The target is Cyclin-Q: MTNTEKVHFVVNHFINEAGLRLHMTAVPLATASVIYHKFFRENSLQQYDPYLIATTAVYLAGKAEEQHRKLRDVVNVCYRILHSTKPPLEMGEAFMSLRDTVANCELFVLRMLQFKISFQHPHKYLLHYLKFLKDWFEPYKWETTPVARSAWTFLKDSYHGTLCLRHKPQHIAVGLIYMALECHGVEVPLQTNVTVPWYKVLTDDITEDIIKDIIDIVIRTYEIETLA

The starting binder is a nanobody, numbered sequentially along its chain: QLQLVESGGGLVQAGGSLRLSCTASGSTYAMGWFRQGPGKEREFVAYIYTLSGNTYYADSVKGRFTISRDNAKNTLYLQMNSLKSEDTAVYYCAALSFPTGIRPPVWGKGTRVTVSS

All structures and binding effects here are computed rather than measured, so they may be mistaken.

Problem: Is predicted binding gained or reduced with the binder swaps Thr50→Leu, Leu51→Asn, Ser52→Lys and Phe98→Lys?

Solution: Reduced, so the start remains the working design. Binder Leu51 normally nestles against target Leu52, Leu82 and Leu98, Ser52 hydrogen-bonds to target Asp49, and Phe98 rests on target Asn104 and Phe108. The variant cannot be placed reliably on the target. Making two greasy contact residues polar is a plausible cause, but the four effects cannot be separated.

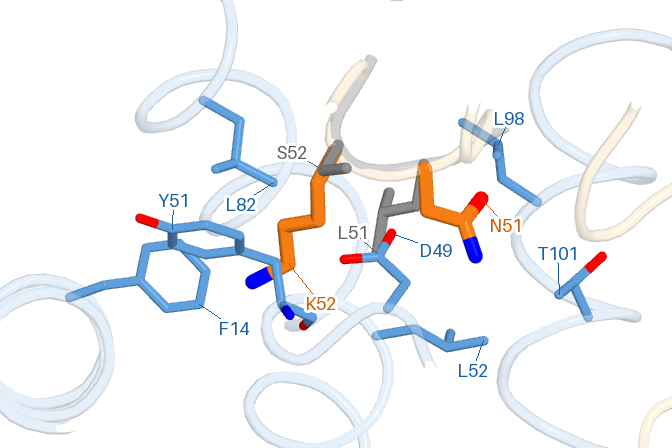
Leu51→Asn and Ser52→Lys laid onto the earlier pose, with old side chains gray, new ones orange, and target residues including Asp49, Leu52 and Leu82 blue. The close-ups each come from a single predicted structure, whose polar contacts are dashed; the text counts only contacts that most of the models share.

Problem: Do Thr28→Ser, Leu51→Ile, Ser52→Asn and Pro104→Tyr together weaken the binder's interaction with the target?

Solution: Yes, they weaken the predicted interaction. Before the swaps, binder Thr28, Leu51 and Ser52 all touch the target, while Pro104 has no lasting contact. Afterwards, no convincing binding mode emerges. Even mild changes in shape may upset a close fit, though no single swap can be blamed.

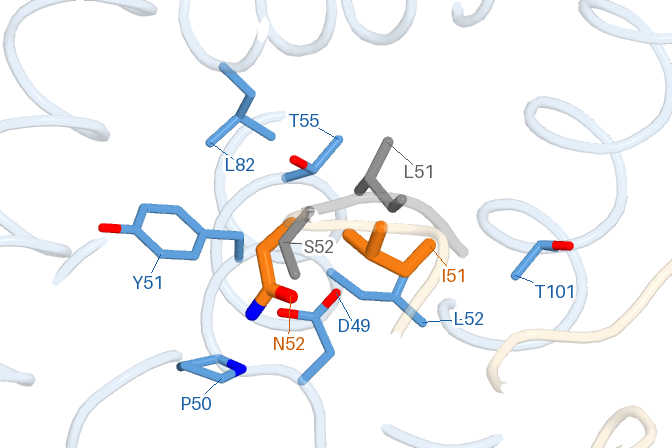
Leu51→Ile and Ser52→Asn overlaid on the earlier pose, near target Asp49, Tyr51 and Leu52.

Problem: Would Tyr29→Thr likely compromise the binder's hold?

Solution: Yes, the hold is expected to loosen. Binder Tyr29 lies against target Tyr48 and Leu52 and hydrogen-bonds to the backbone of target Gln47 and Asp49. Threonine also has a hydroxyl, but is probably too short to do either job, and the variant's placement is uncertain.

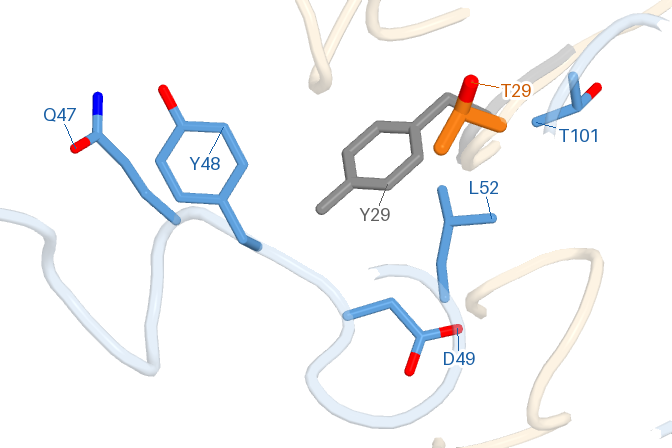
Tyr29→Thr overlaid on the earlier pose, beside target Gln47, Tyr48, Asp49 and Leu52.

Problem: Does Leu51→Tyr bring about stronger binding than the working design's?

Solution: No, predicted binding weakens. Binder Leu51 sits in a cluster of target leucines, with its backbone hydrogen-bonded to target His83. With tyrosine there is no dependable pose. The larger ring and its polar tip likely fit poorly in a hydrophobic space that suits leucine.

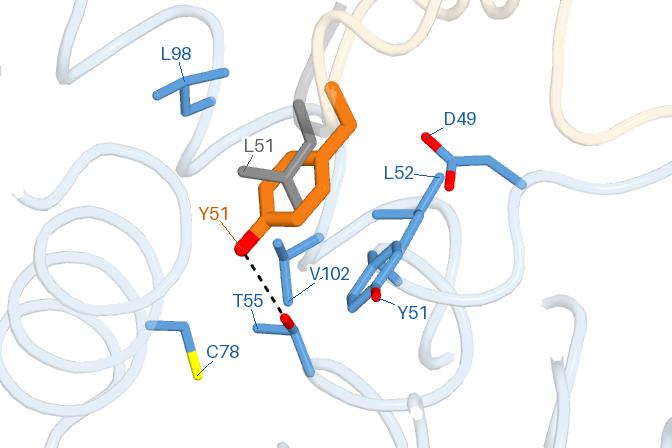
Leu51→Tyr among target Tyr51, Leu52, Thr55 and Leu98.

Problem: Following Tyr49→Arg, how does the binder compare with the working design?

Solution: It is predicted to bind worse. Binder Tyr49 leans on target Tyr48 and Asp49 and hydrogen-bonds to the backbone of target Gln46. Arginine might seem a natural partner for that aspartate, yet the variant finds no clear position. The flat aromatic surface apparently offers more here than a positive charge.

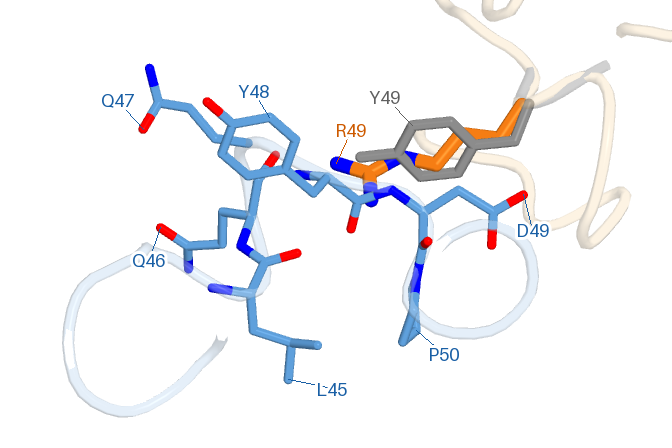
Tyr49→Arg overlaid on the earlier pose, near target Gln46, Tyr48 and Asp49.

Problem: Could you tell me whether Tyr29→Phe improves the binder's affinity?

Solution: No, predicted affinity drops. Phenylalanine keeps the ring but lacks the hydroxyl that can bond to the backbone of target Gln47 and Asp49, and the modelled complex becomes unreliable. Together with the threonine variant, this suggests that binder position 29 needs both the ring and the hydroxyl at its tip.

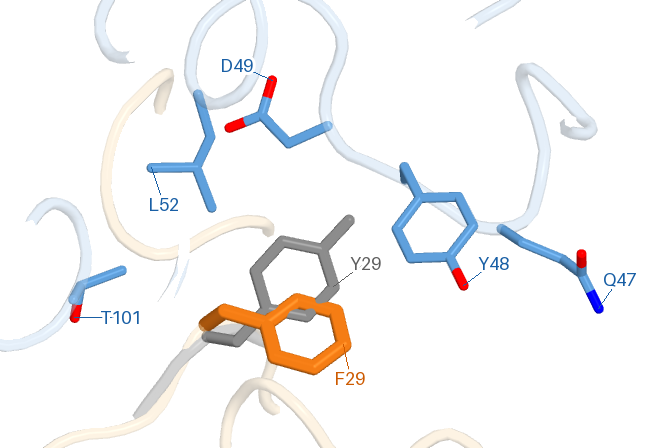
Tyr29→Phe beside target Gln47, Tyr48, Asp49 and Leu52.

Problem: Is binding gained or reduced with Ser52→His in the binder?

Solution: Reduced, according to the prediction. Binder Ser52 hydrogen-bonds to target Asp49 through both backbone and side chain while tucked against target Tyr51. The histidine variant has no trustworthy pose, perhaps because its ring cannot fit where the small hydroxyl meets the carboxylate.

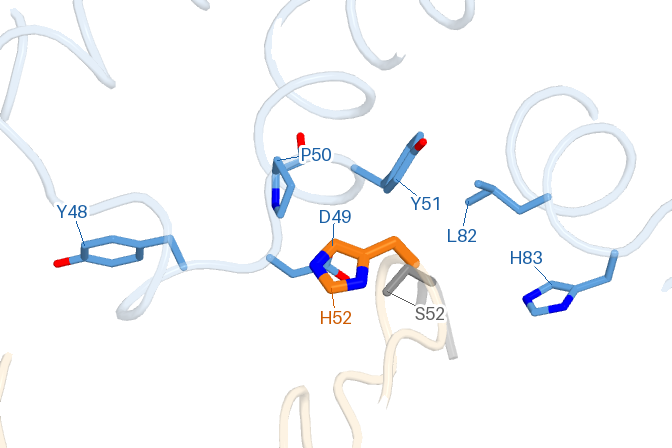
Ser52→His overlaid on the earlier pose, near target Asp49, Tyr51 and His83.

Problem: Does Thr50→His weaken the binder's interaction with the target?

Solution: No, the predicted interaction tightens greatly, and this variant becomes the working design. Binder residue 50 only grazes target Leu98 before and after, so its own contacts do not explain the gain.

Elsewhere, binder Ser27 gains a hydrogen bond to target Asn104, Leu51 reaches target Thr55, and Asn71 makes a backbone hydrogen bond to target Ser97, while Tyr29 loses its bond to the backbone of target Asp49. Histidine may act indirectly, by changing how the binding loops sit.

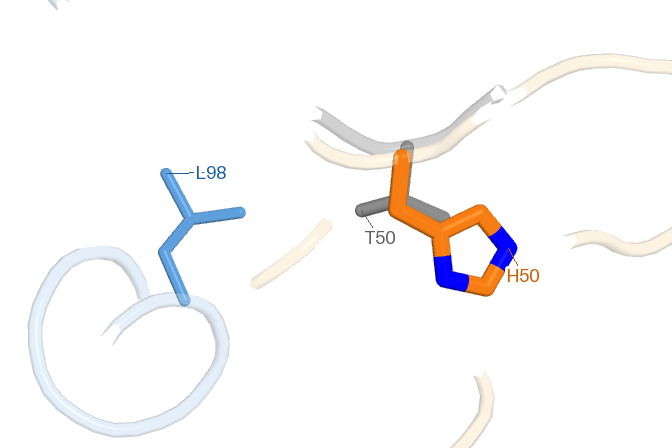
Thr50→His next to target Leu98.

Problem: Would Ser52→Asn likely compromise the hold of the binder now carrying His50?

Solution: Yes, the predicted hold suffers badly. Binder Ser52 still grips target Asp49 in the working design, whereas the variant cannot be positioned with confidence. Asparagine can form hydrogen bonds too, so polarity alone seems insufficient. As with histidine at this position, the likely trouble is extra size and different bonding geometry.

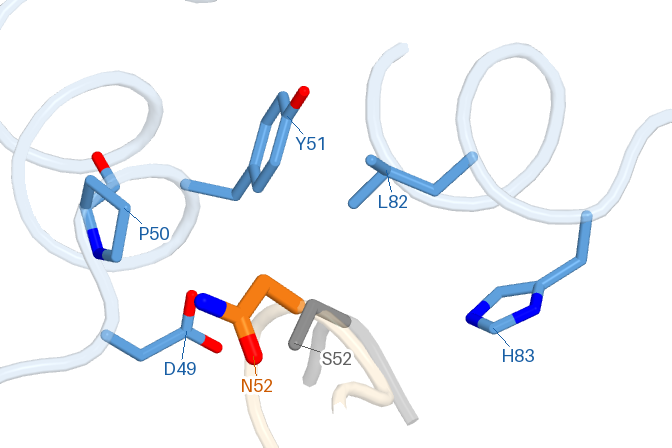
Ser52→Asn overlaid on the earlier pose, near target Asp49, Pro50 and Tyr51.

Problem: Does Arg103→Pro bring about stronger binding than the working design's?

Solution: Yes, stronger binding is predicted, and the swap is carried forward. Binder Arg103 hydrogen-bonds to target Tyr48, while proline merely brushes target Gln47, so direct contacts do not account for the improvement. Proline restricts the backbone and may steady the nanobody's third binding loop in a useful shape.

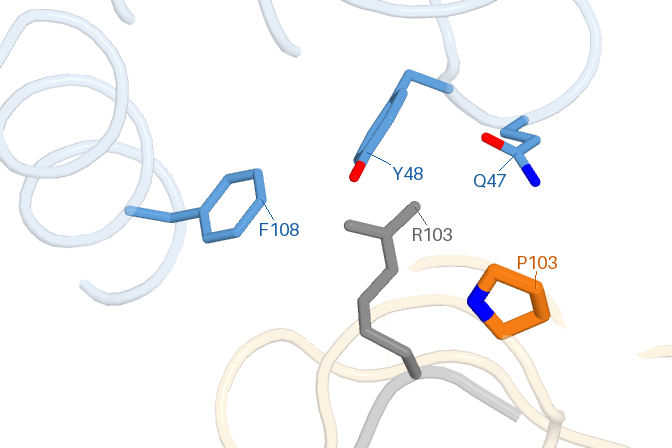
Arg103→Pro with target Gln47, Tyr48 and Phe108.

Problem: Following Phe98→Leu, how does the binder compare with the working design?

Solution: It is predicted to bind far worse. By now, binder Phe98 presses against target Tyr48, Leu52, Asn104, Cys105 and Phe108. Leucine keeps most of these neighbours but no longer reaches target Leu52. Being hydrophobic is apparently not enough, and the broad ring probably fills this patch more completely and pairs better with its aromatic residues.

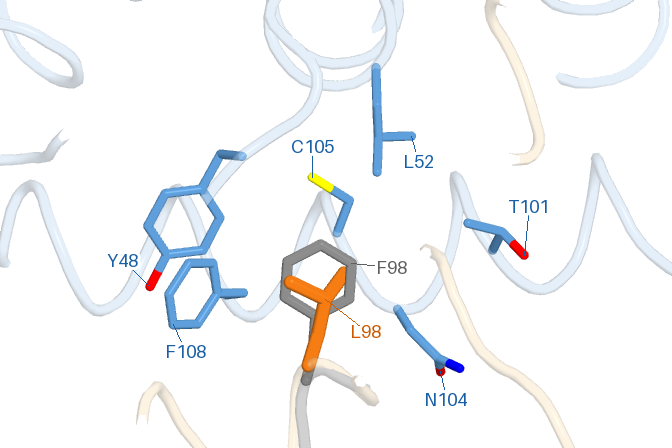
Phe98→Leu among target Tyr48, Leu52, Asn104, Cys105 and Phe108.

Problem: Could you tell me whether His50→Thr improves affinity, now that the binder has Pro103?

Solution: No, computed affinity drops sharply. Histidine lightly touches target Leu98, and threonine just skims target Leu98 and Thr101, which hardly explains the gap. The result agrees with the opposite swap earlier and shows that a residue can matter in the predictions while making very little direct contact.

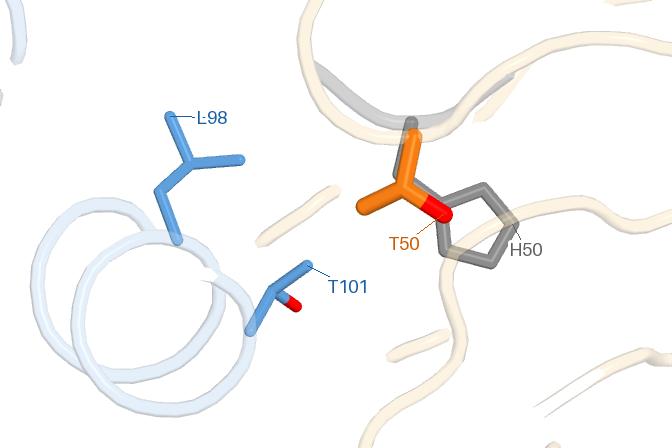
His50→Thr near target Leu98 and Thr101.

Problem: Is binding gained or reduced with the binder swaps Thr28→Arg, Tyr29→Asn, Tyr49→Asp and Leu51→Thr?

Solution: Greatly reduced in the prediction, with no credible pose. The variant removes both binder tyrosines that lie against target Tyr48 and shrinks the side chain that fills the target's leucine cluster. It may also bring a negative charge near target Asp49. Any of these could hurt, and their shares are unknown.

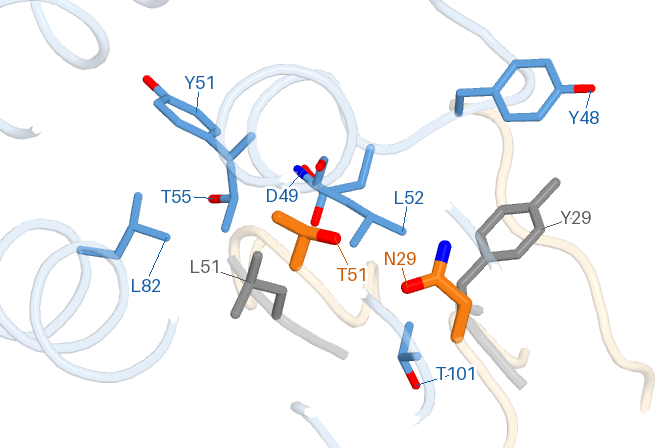
Leu51→Thr and Tyr29→Asn overlaid on the earlier pose, near target Tyr48, Leu52, Thr55 and Leu82.

Problem: Does Phe98→Ser weaken the binder's interaction with the target?

Solution: Yes, the modelled interaction is much weaker. Serine keeps none of the ring's steady contacts, and the binder shifts. Binder Ser27 loses its bond to target Asn104, Tyr29 leaves target Tyr48, and Tyr49 releases the backbone of target Gln46.

In exchange, binder His50 settles against target Ser97 and Leu98, and Tyr29 regains its bond to the backbone of target Asp49. These do not compensate, which suggests that Phe98 helps anchor the whole binder.

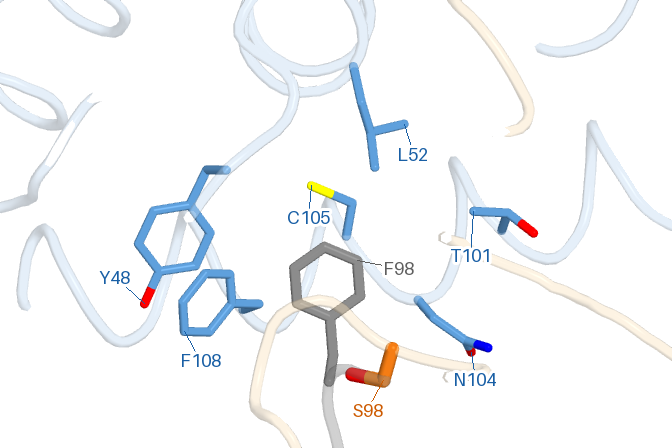
Phe98→Ser with target Tyr48, Leu52, Asn104 and Phe108.

Problem: Would Thr28→Ser, Asn54→Arg, Pro99→Gly and Pro104→Arg together likely compromise the binder's hold?

Solution: Unlikely. The hold is predicted to tighten, and all four swaps join the working design. Binder Arg54 lies against target Tyr51, which asparagine hardly reaches, and Ser28 preserves the backbone hydrogen bond to target Thr101. Neither replaced proline has a steady contact just before the swap. Afterwards, binder Gly99 grazes target Phe108 and Arg104 still has no stable partner.

Nearby, binder Pro103 now rests on target Tyr48 and Phe108. Arginine often pairs well with aromatic rings, and the altered loop may seat better, but no one swap can take the credit.

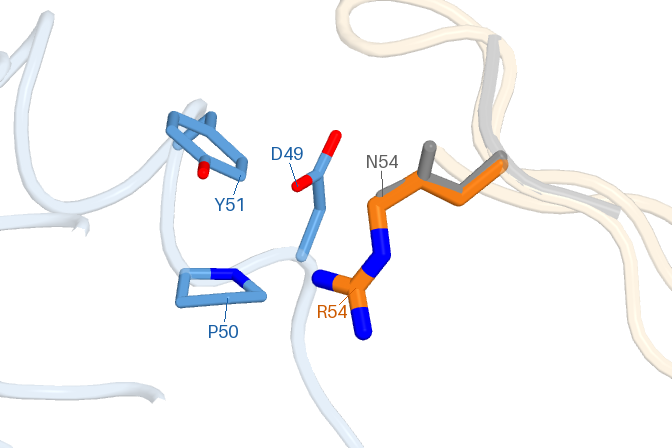
Asn54→Arg beside target Asp49, Pro50 and Tyr51.

Problem: Do His50→Thr, Ser52→Asn, Arg54→Lys and Thr100→Leu bring about stronger binding than the working design's?

Solution: No, predicted binding weakens severely, and the variant has no reliable placement. The swaps alter binder Arg54, which meets target Tyr51, and Thr100, whose backbone bonds to target Arg111. His50→Thr and Ser52→Asn are each very costly alone and could explain the loss, so little can be concluded about the other two.

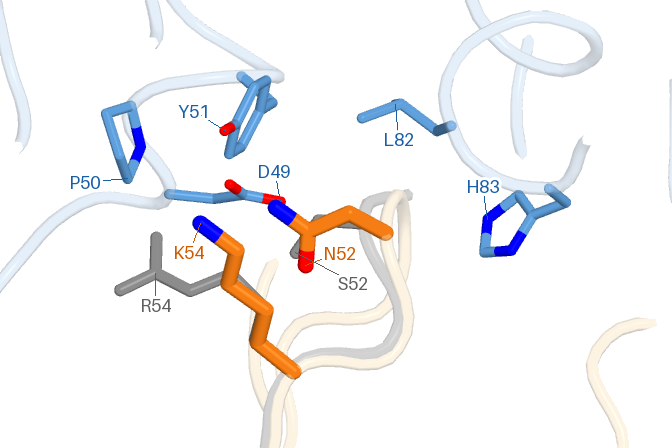
Ser52→Asn and Arg54→Lys overlaid on the earlier pose, near target Asp49, Pro50 and Tyr51.

The best design overall carries Thr28→Ser, Thr50→His, Asn54→Arg, Pro99→Gly, Arg103→Pro and Pro104→Arg, and is predicted to bind far better than the start.

Its sequence is: QLQLVESGGGLVQAGGSLRLSCTASGSSYAMGWFRQGPGKEREFVAYIYHLSGRTYYADSVKGRFTISRDNAKNTLYLQMNSLKSEDTAVYYCAALSFGTGIPRPVWGKGTRVTVSS

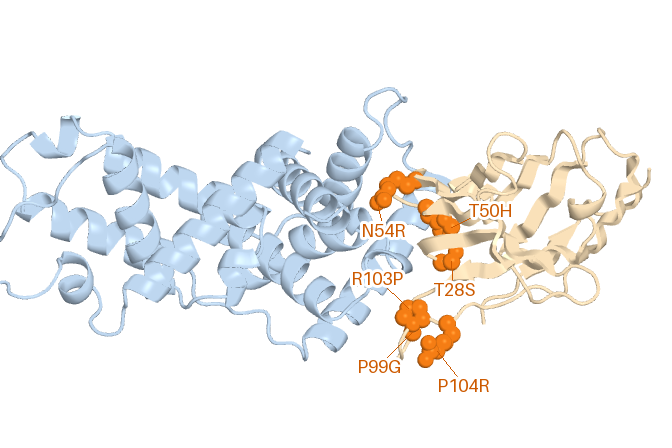
The final complex, with the target pale blue, the binder pale orange, and side chains that differ from the start as orange spheres.

So what does Cyclin-Q want from a binder? The predictions favor two well-fitted hydrophobic anchors. Binder Leu51 supplies a medium-sized aliphatic side chain for target Leu52, Thr55, Leu82 and Leu98, and binder Phe98 supplies a ring for the patch around target Tyr48, Cys105 and Phe108. Around these, they favor tyrosines at binder positions 29 and 49, which combine ring packing with hydrogen bonds to the target backbone, and a small serine at 52 to meet target Asp49.

They also favor binder His50 strongly, along with Pro103, possibly because both shape the loops. Binder Arg54 against target Tyr51 belongs to a favorable combination, though it is untested alone.

The binder changes that the predictions advise against are shrinking Phe98, enlarging Ser52, putting tyrosine at 51, stripping Tyr29 of its ring or hydroxyl, trading Tyr49 for a charged residue, and returning position 50 to threonine.